# Shaping an antibody interface against a YcfA-like protein

The target was a small YcfA-like protein. Its binding site spread across several β-strands, the adjoining loops and a few helical residues, and the binder was an antibody Fv made of heavy and light variable domains.

Target sequence: MTAQKIFRDLGWTKTNESQCSIIYEKGFRTISFLRNSNDLNIVDSSGHIDMECLKAILQQCKELGWIDN

Starting design: VH: QVQLVQSGAEVKKPGSSVKVSCKASGGYKAFPEYHWVRQAPGQGLEWMGEILERFGATDYNQRFKGRVTITADESTSTAYMELSSLRSEDTAVYYCARIEALGESVVITIWGQGTLVTVSS VL: DIVMTQTPLSLSVTPGQPASISCRSSQSLVDIQAREKLHWYLQKPGQSPQLLIYEASSRASGVPDRFSGSGSGTDFTLKISRVEAEDVGVYYCMQSTPSTNTFGQGTKLEIK

This is the structural model for those sequences.
């Protein structure tokens, strides 16, 4: 199962995909995977990431080669 | 509908620099990404680089190796491309372009009108 | 670097007849989601490029159904079932894999 499918099933939409980034949005929340620095930026007013969202993030990191399977 | 409006044509001498602007109007996008593409007279399209506006992250075609700098100003919704150490072969129309989400895909879709830069002695 | 090769470089077509343009890449353009990262653009005389087909076979909004794209991996084709006068211009394929963005050299379409 790809990261995009997991994010989509959680209600996120991929809005950016390029050599610079992959970005998903859900309402005002964003998760940005920054390819140049190999890190991510999360905008969420609650400061919380639930475990299903964490699984999607981990799968995206695996697909980017940032972490091992 | 998003529109990209570029700065006007410029005539430059060899060895100088040019900075072309690209202002976005209409249409909301939280994380704009701009691409720059040039076309020499009678030639094809050549990708120069891209920028993610919010974070200033860039990627450049190695062919331009240190001569191109792409920047963006979020407050004015404007991207810039600066090409330095100009040569006569840099004479071209310079386009800015922006990605859009199309279904589950993200692809370069919106193009500016182009800016003619002429480099001559 | 990914090399994109278009054939033919020039094409003259009688109105109402079909046209076919080939684009070949030096390496596969399929991503992990099984999407073909190959797009087609048309640049009409004096105009900016415009998107025709994205991800090999999907038509962009407003593009007539006489335009179709096909192919996978390294070999891709743009077809026009019946060429019309407004179809003149230069057609470019473009790849957008995560490593680079590269245009083909272009195919000029003219009316006989």
């Amino acid at each position: 199962m790809t990261a995009q499918k997991i994010f989509r099933d959680l209600g996120w939409t991929k809005t950016n995909e390029s050599q610079c980034s992959i970005i998903y949005e859900k309402g005002f929340r964003t998760i940005s995977f920054l390819r140049n620095s190999n890190d991510l930026n999360i905008v969420d007013s609650s400061g919380h990431i639930d475990m299903e969202c964490l699984k999607a993030i981990l799968q995206q990191c695996k697909e980017l080669g940032w972490i091992d399977n | 509908q998003v529109q990209l409006v570029q700065s006007g044509a410029e005539v430059k001498k060899p060895g100088s620099s040019v900075k072309v602007s690209c202002k976005a109007s209409g249409g909301y996008k939280a994380f704009p990404e701009y691409h720059w593409v040039r076309q020499a007279p009678g030639q094809g399209l050549e990708w120069m680089g891209e920028i993610l506006e919010r974070f200033g992250a860039t990627d450049y075609n190695q062919r331009f190796k240190g001569r191109v700098t792409i920047t963006a100003d979020e407050s004015t919704s404007t991207a810039y491309m600066e090409l330095s150490s100009l040569r006569s072969e840099d004479t071209a129309v310079y386009y800015c372009a922006r990605i859009e989400a199309l279904g589950e895909s993200v692809v370069i879709t919106i193009w500016g009108q182009g800016t003619l830069v002429t480099v001559s002695s | 670097d990914i090399v994109m090769t278009q054939t033919p470089l020039s094409l003259s077509v009688t109105p109402g007849q079909p046209a076919s343009i080939s684009c070949r890449s030096s390496q596969s353009l399929v991503d992990i989601q099984a999407r073909e990262k190959l797009h087609w653009y048309l640049q009409k005389p004096g105009q900016s490029p415009q998107l025709l087909i994205y991800e090999a076979s999907s038509r962009a909004s407003g593009v007539p159904d006489r335009f179709s794209g096909s192919g996978s991996g390294t070999d891709f084709t743009l077809k026009i079932s019946r060429v019309e006068a407004e179809d003149v211009g230069v057609y470019y394929c473009m790849q957008s894999t995560p490593s680079t963005n590269t245009f083909g050299q272009g195919t000029k379409l003219e009316i006989k």

All structures and binding outcomes came from computation, and none was measured. Residues are numbered sequentially along each chain, not by an antibody convention. Each variant was made from, and compared with, the best design so far, called the template.

## The CDR3 loops

The first variant carried light S99N in CDR-L3, where serine had only grazed target Q19. With this edit, the binder was predicted to bind about as well as the template, which stayed in place. The asparagine formed a backbone hydrogen bond to Q19, but that bond alone apparently offered little.

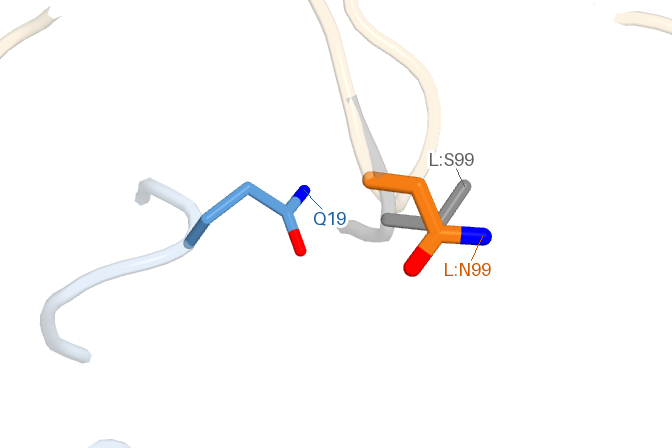
Light S99N beside target Q19, with the old side chain in gray, the new one in orange and the target in blue. In every panel, a dashed line is a polar contact in that particular model; only those that persist from model to model count as bonds in the text.

Heavy V106H replaced a CDR-H3 valine that lay against target K14, T15, N16 and E17. Versus the template, the variant was predicted to be a far weaker binder and was set aside. No reliable bound arrangement emerged. A compact valine can sit close to a strand, and the larger, more polar histidine probably did not fit the same space.

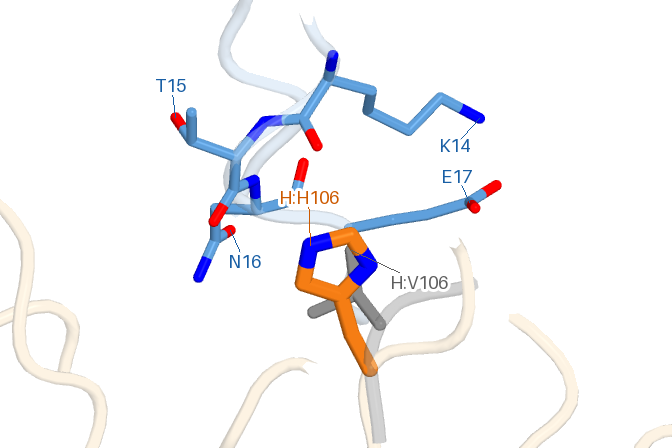
Heavy V106H with target K14, T15, N16 and E17.

## CDR-H1 and CDR-H2 on the strands

Heavy A30H enlarged a CDR-H1 alanine that had scarcely reached target E25. The predicted effect on binding was essentially null, and the edit was not kept. Histidine rested against E25 and hydrogen-bonded to it. Polar groups must shed water to pair with each other, a cost that may have cancelled the gain.

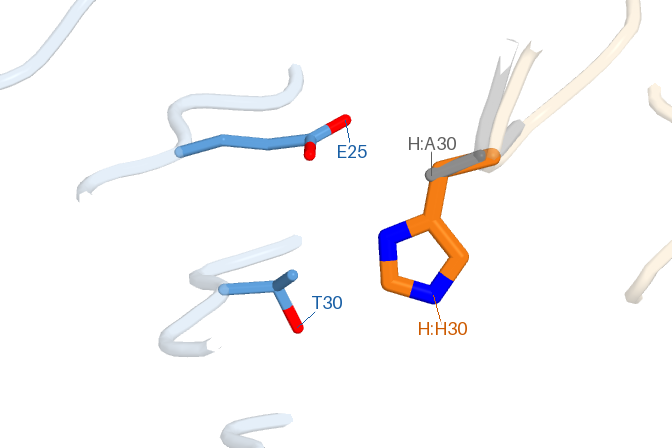
Heavy A30H with target E25 and T30.

In CDR-H2, heavy F55I removed an aromatic ring that sat against target L34 and N41. The computed verdict was a greatly impaired binder, so phenylalanine stayed. The variant could not be placed on the target with confidence. Isoleucine is also hydrophobic, which suggested that the ring's reach and flat shape mattered.

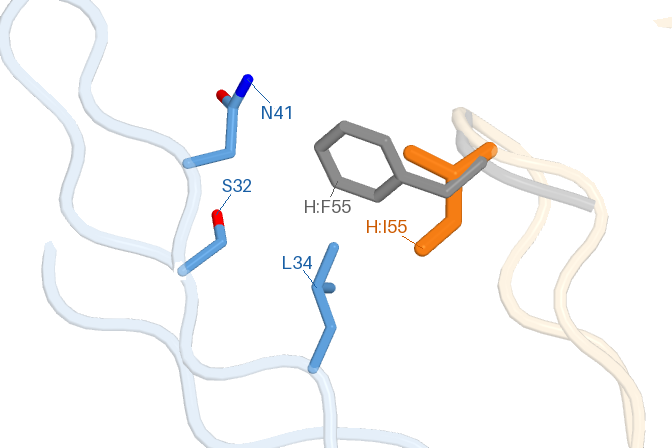
Heavy F55I, laid onto the template's pose, with target S32, L34 and N41.

Heavy E33Q altered a CDR-H1 glutamate that hydrogen-bonded to target N16, S18 and S21 and also lay against N16. Predicted binding after the edit was sharply reduced, and the template was retained. The modelled complex was too uncertain to assign contacts. Glutamine is nearly the same size, but it loses the charge and replaces an accepting oxygen with a donating group, probably a poor match for three side chains able to donate hydrogen bonds.

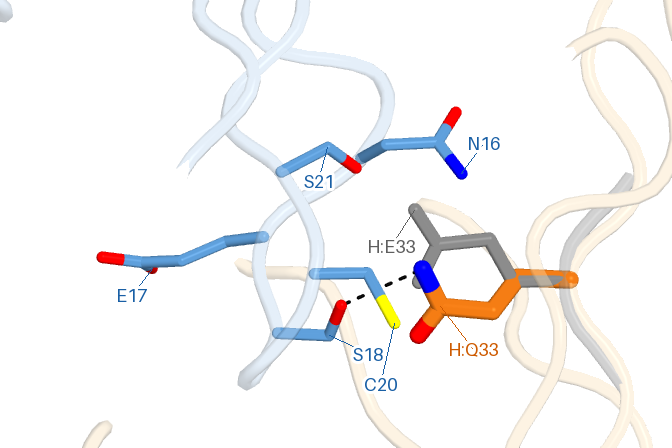
Heavy E33Q with target N16, S18, S21 and their neighbors.

Heavy K29H exchanged a CDR-H1 lysine that hydrogen-bonded to the backbone of target T15. The edit seemed to diminish predicted affinity greatly and was dropped. Again, no dependable placement was found. Lysine's long, flexible chain can deliver a charged amine to a backbone carbonyl, whereas the shorter, mostly neutral histidine may have fallen short.

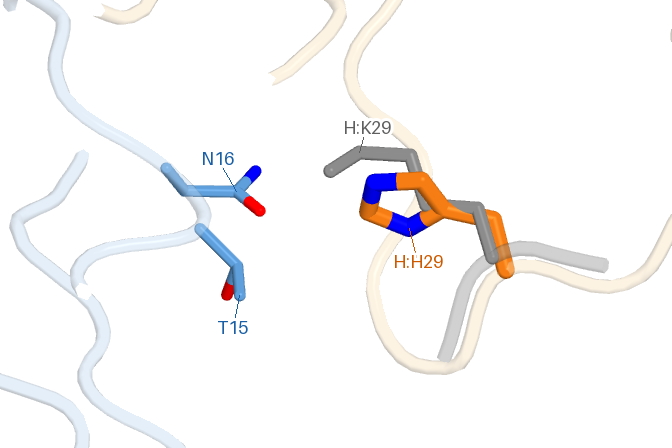
Heavy K29H with target T15 and N16.

## CDR-L1 at the target's N-terminus

Light Q33N shortened, by one methylene, a glutamine that rested against target T2 and Q4. Carrying this edit, the binder was greatly improved in predicted binding and became the template. Asparagine kept both contacts and added hydrogen bonds to both residues, although heavy E33 lost its packing against target N16. The shorter side chain probably placed its amide at a better distance, with less flexibility to lose on binding.

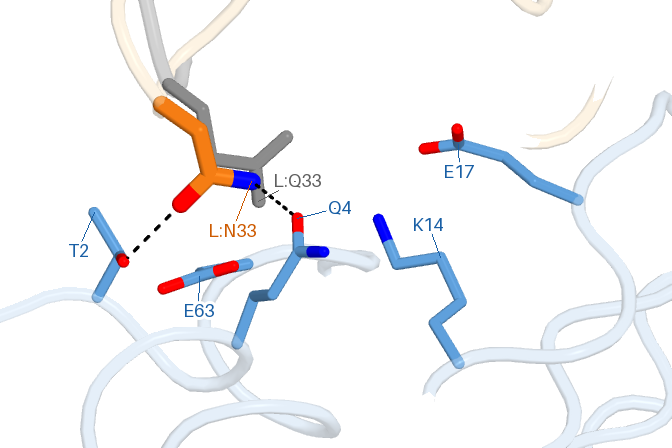
Light Q33N with target T2, Q4, K14, E17 and E63.

Light N33H then put a ring in place of the amide that bonded to target T2 and Q4. Against the template, this variant was expected to be much the weaker binder, so asparagine remained. Histidine still touched both residues but hydrogen-bonded only to T2, while heavy E104 gained packing against target R8. Of the three side chains tried here, only asparagine bonded to both T2 and Q4, the likeliest source of its advantage.

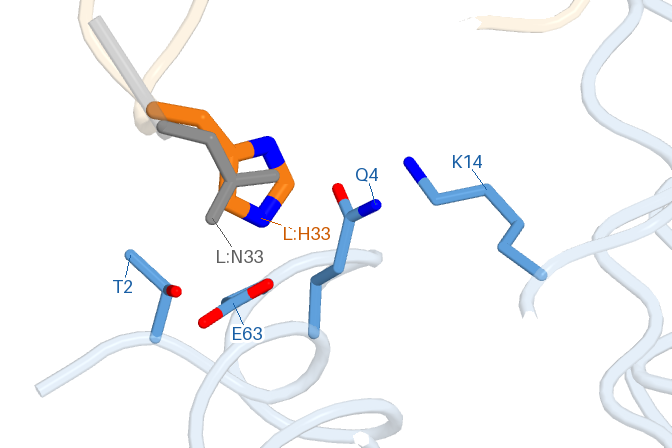
Light N33H with target T2, Q4, K14 and E63.

## The light chain beside target Q19 and Q4

Light S99G removed the side chain of the CDR-L3 serine that lightly brushed target Q19. Its computed effect on binding was favorable, and it joined light Q33N in the template. Glycine made a backbone hydrogen bond to Q19, as did light T97, and light N101 also hydrogen-bonded to that residue. Heavy A57 lost contact with target C20.

Asparagine at this position had made a backbone bond without benefit, so the gain more likely came from the neighbors. Glycine permits backbone angles that other residues resist, and it may have let the whole loop settle around Q19.

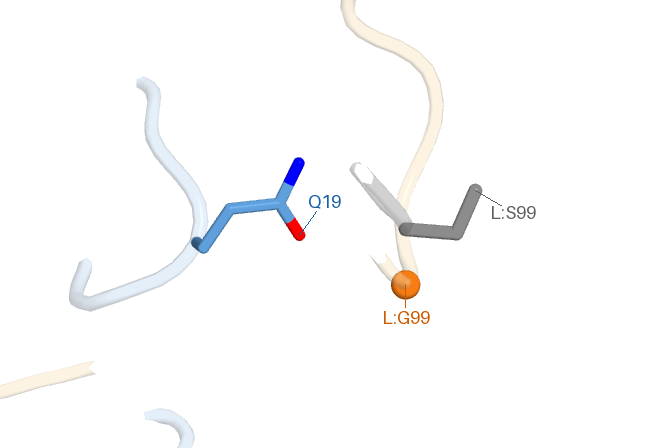
Light S99G with target Q19.

Light R35D reversed the charge of a CDR-L1 residue in marginal contact with target Q4. The predicted verdict was an improved binder, and the edit was carried forward. Aspartate remained just as peripheral, while heavy E104 lost its backbone hydrogen bond to Q4 and light I32 lost contact with target T2. These contacts did not explain the gain. One possibility was that a negative charge better suited a site containing target R8 and K14.

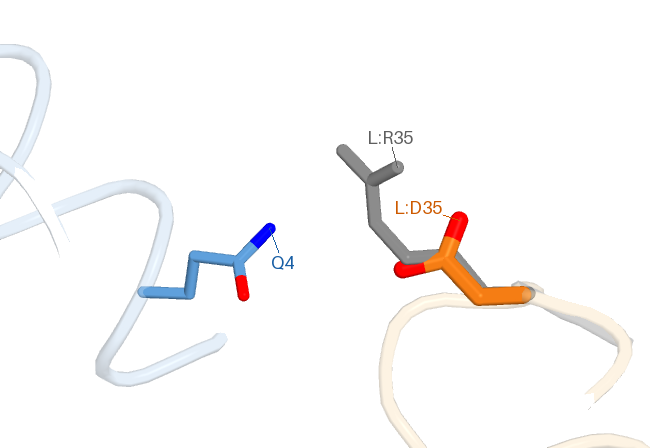
Light R35D with target Q4.

## CDR-L3 and the target's loops

Light G99D placed an acidic side chain on the glycine whose backbone bonded to target Q19. Modelled binding after the edit was reduced, and glycine was kept. Aspartate only skimmed Q19. Heavy W47 lost its packing against Q19, heavy E50 its bond to the Q19 backbone, and heavy D59 its bond to target N36, although heavy A57 regained target C20. A local change thus appeared to disturb both chains' fit.

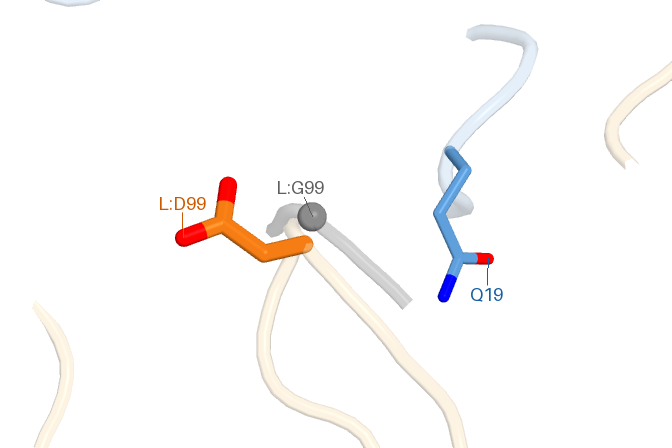
Light G99D with target Q19.

Light G99R substituted a long, basic side chain at the same contact with target Q19. This edit appeared to diminish predicted affinity severely and was not adopted. Arginine hardly reached Q19, heavy W47 and E50 no longer packed against it, and E50 lost its bond to the Q19 backbone. Because both charges fared worse than glycine, and neutral asparagine had only matched serine, space or backbone freedom probably mattered more than charge.

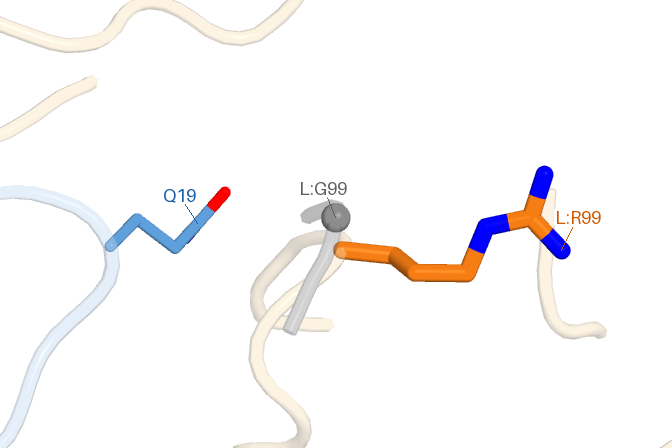
Light G99R with target Q19.

Light P98E replaced the neighboring proline, which leaned on target R35. With glutamate there, the binder was impaired in predicted binding relative to the template, which stood. The new residue kept the contact and added a salt bridge to target R35, yet heavy W47 and E50 lost their hold on target Q19. The ion pair apparently could not repay the loss of proline's control over loop shape.

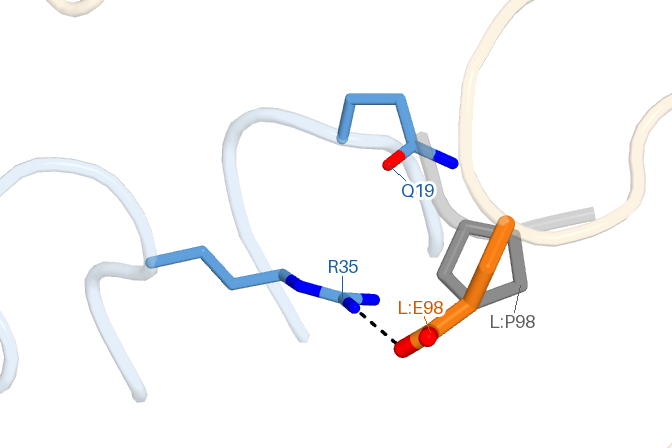
Light P98E with target Q19 and R35.

## Around target N16 to Q19

Heavy I99N, in CDR-H3, put a polar residue where isoleucine had lain against target N16. The predicted effect on binding was about neutral, and the template did not change. Asparagine made only glancing contact with target E17 and S18. Heavy K29 lost a hydrogen bond to N16, while heavy E104 gained contact with target T13, so small adjustments may have balanced out.

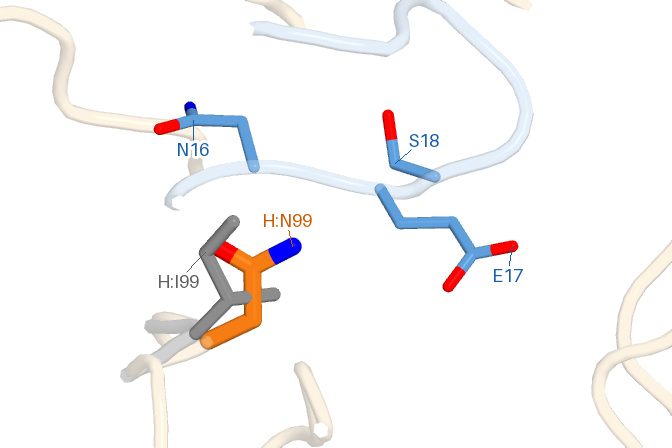
Heavy I99N with target N16, E17 and S18.

Light P98I exchanged the proline against target R35 for a branched hydrophobic residue. The computed verdict was an impaired binder, and proline stayed. Isoleucine made little contact with target R35. Heavy W47 lost its packing against target Q19, heavy E50 its bond to the Q19 backbone, and heavy F55 its contact with target S32. Both replacements for proline had disturbed the surroundings of Q19, supporting a structural role for its ring.

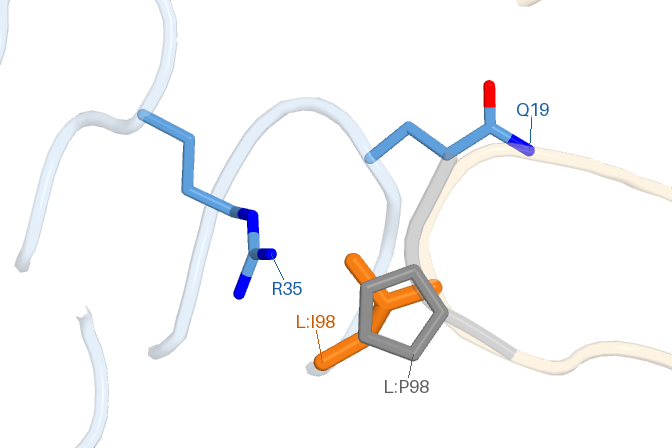
Light P98I with target Q19 and R35.

Light D31S removed a CDR-L1 negative charge that sat close to the similarly charged target E17. The edit seemed to leave predicted affinity intact and was not carried forward. Serine made no persistent contact with the target. The repulsion may have been mild to begin with, perhaps offset by the salt bridge between light K37 and E17.

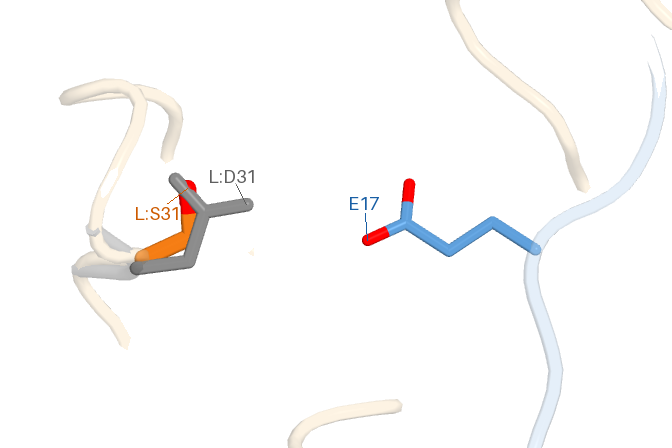
Light D31S with target E17.

## The assembled interface

The best design carried light Q33N+R35D+S99G with an unchanged heavy chain. It was predicted to bind far better than the starting design, and its interface was modelled with confidence.

Final design: VH: QVQLVQSGAEVKKPGSSVKVSCKASGGYKAFPEYHWVRQAPGQGLEWMGEILERFGATDYNQRFKGRVTITADESTSTAYMELSSLRSEDTAVYYCARIEALGESVVITIWGQGTLVTVSS VL: DIVMTQTPLSLSVTPGQPASISCRSSQSLVDINADEKLHWYLQKPGQSPQLLIYEASSRASGVPDRFSGSGSGTDFTLKISRVEAEDVGVYYCMQSTPGTNTFGQGTKLEIK

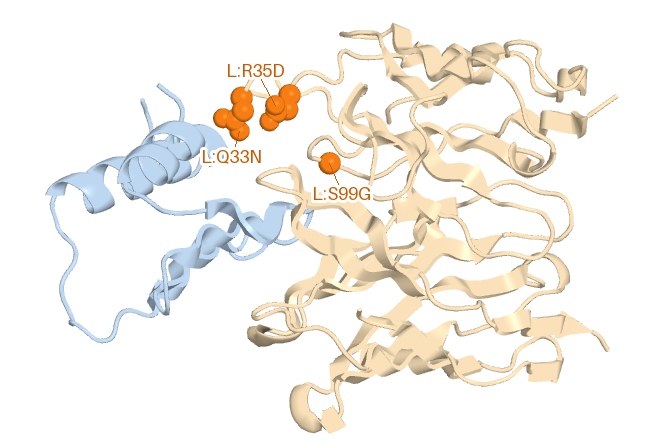
The whole final complex, with the target in pale blue, the binder in pale orange and the light Q33N+R35D+S99G positions as orange spheres.

Along the target's strands, the predictions favored four heavy-chain side chains: a long, charged donor at K29 for the backbone of target T15, a carboxylate at E33 for target N16, S18 and S21, an aromatic ring at F55 for target L34 and N41, and a compact hydrophobe at V106 against target T15 to E17. Each was tested with only one replacement, but each loss was large. Heavy A30 and I99 tolerated the edits tried.

In the light chain, the predictions favored a short amide at N33 to bond with target T2 and Q4, and aspartate over arginine at position 35. They also favored proline at 98 followed by glycine at 99, an arrangement in which CDR-L3 and heavy W47 and E50 gathered around target Q19. They argued against histidine at light 33, charged side chains at light 99, and giving up light P98, even in exchange for a salt bridge.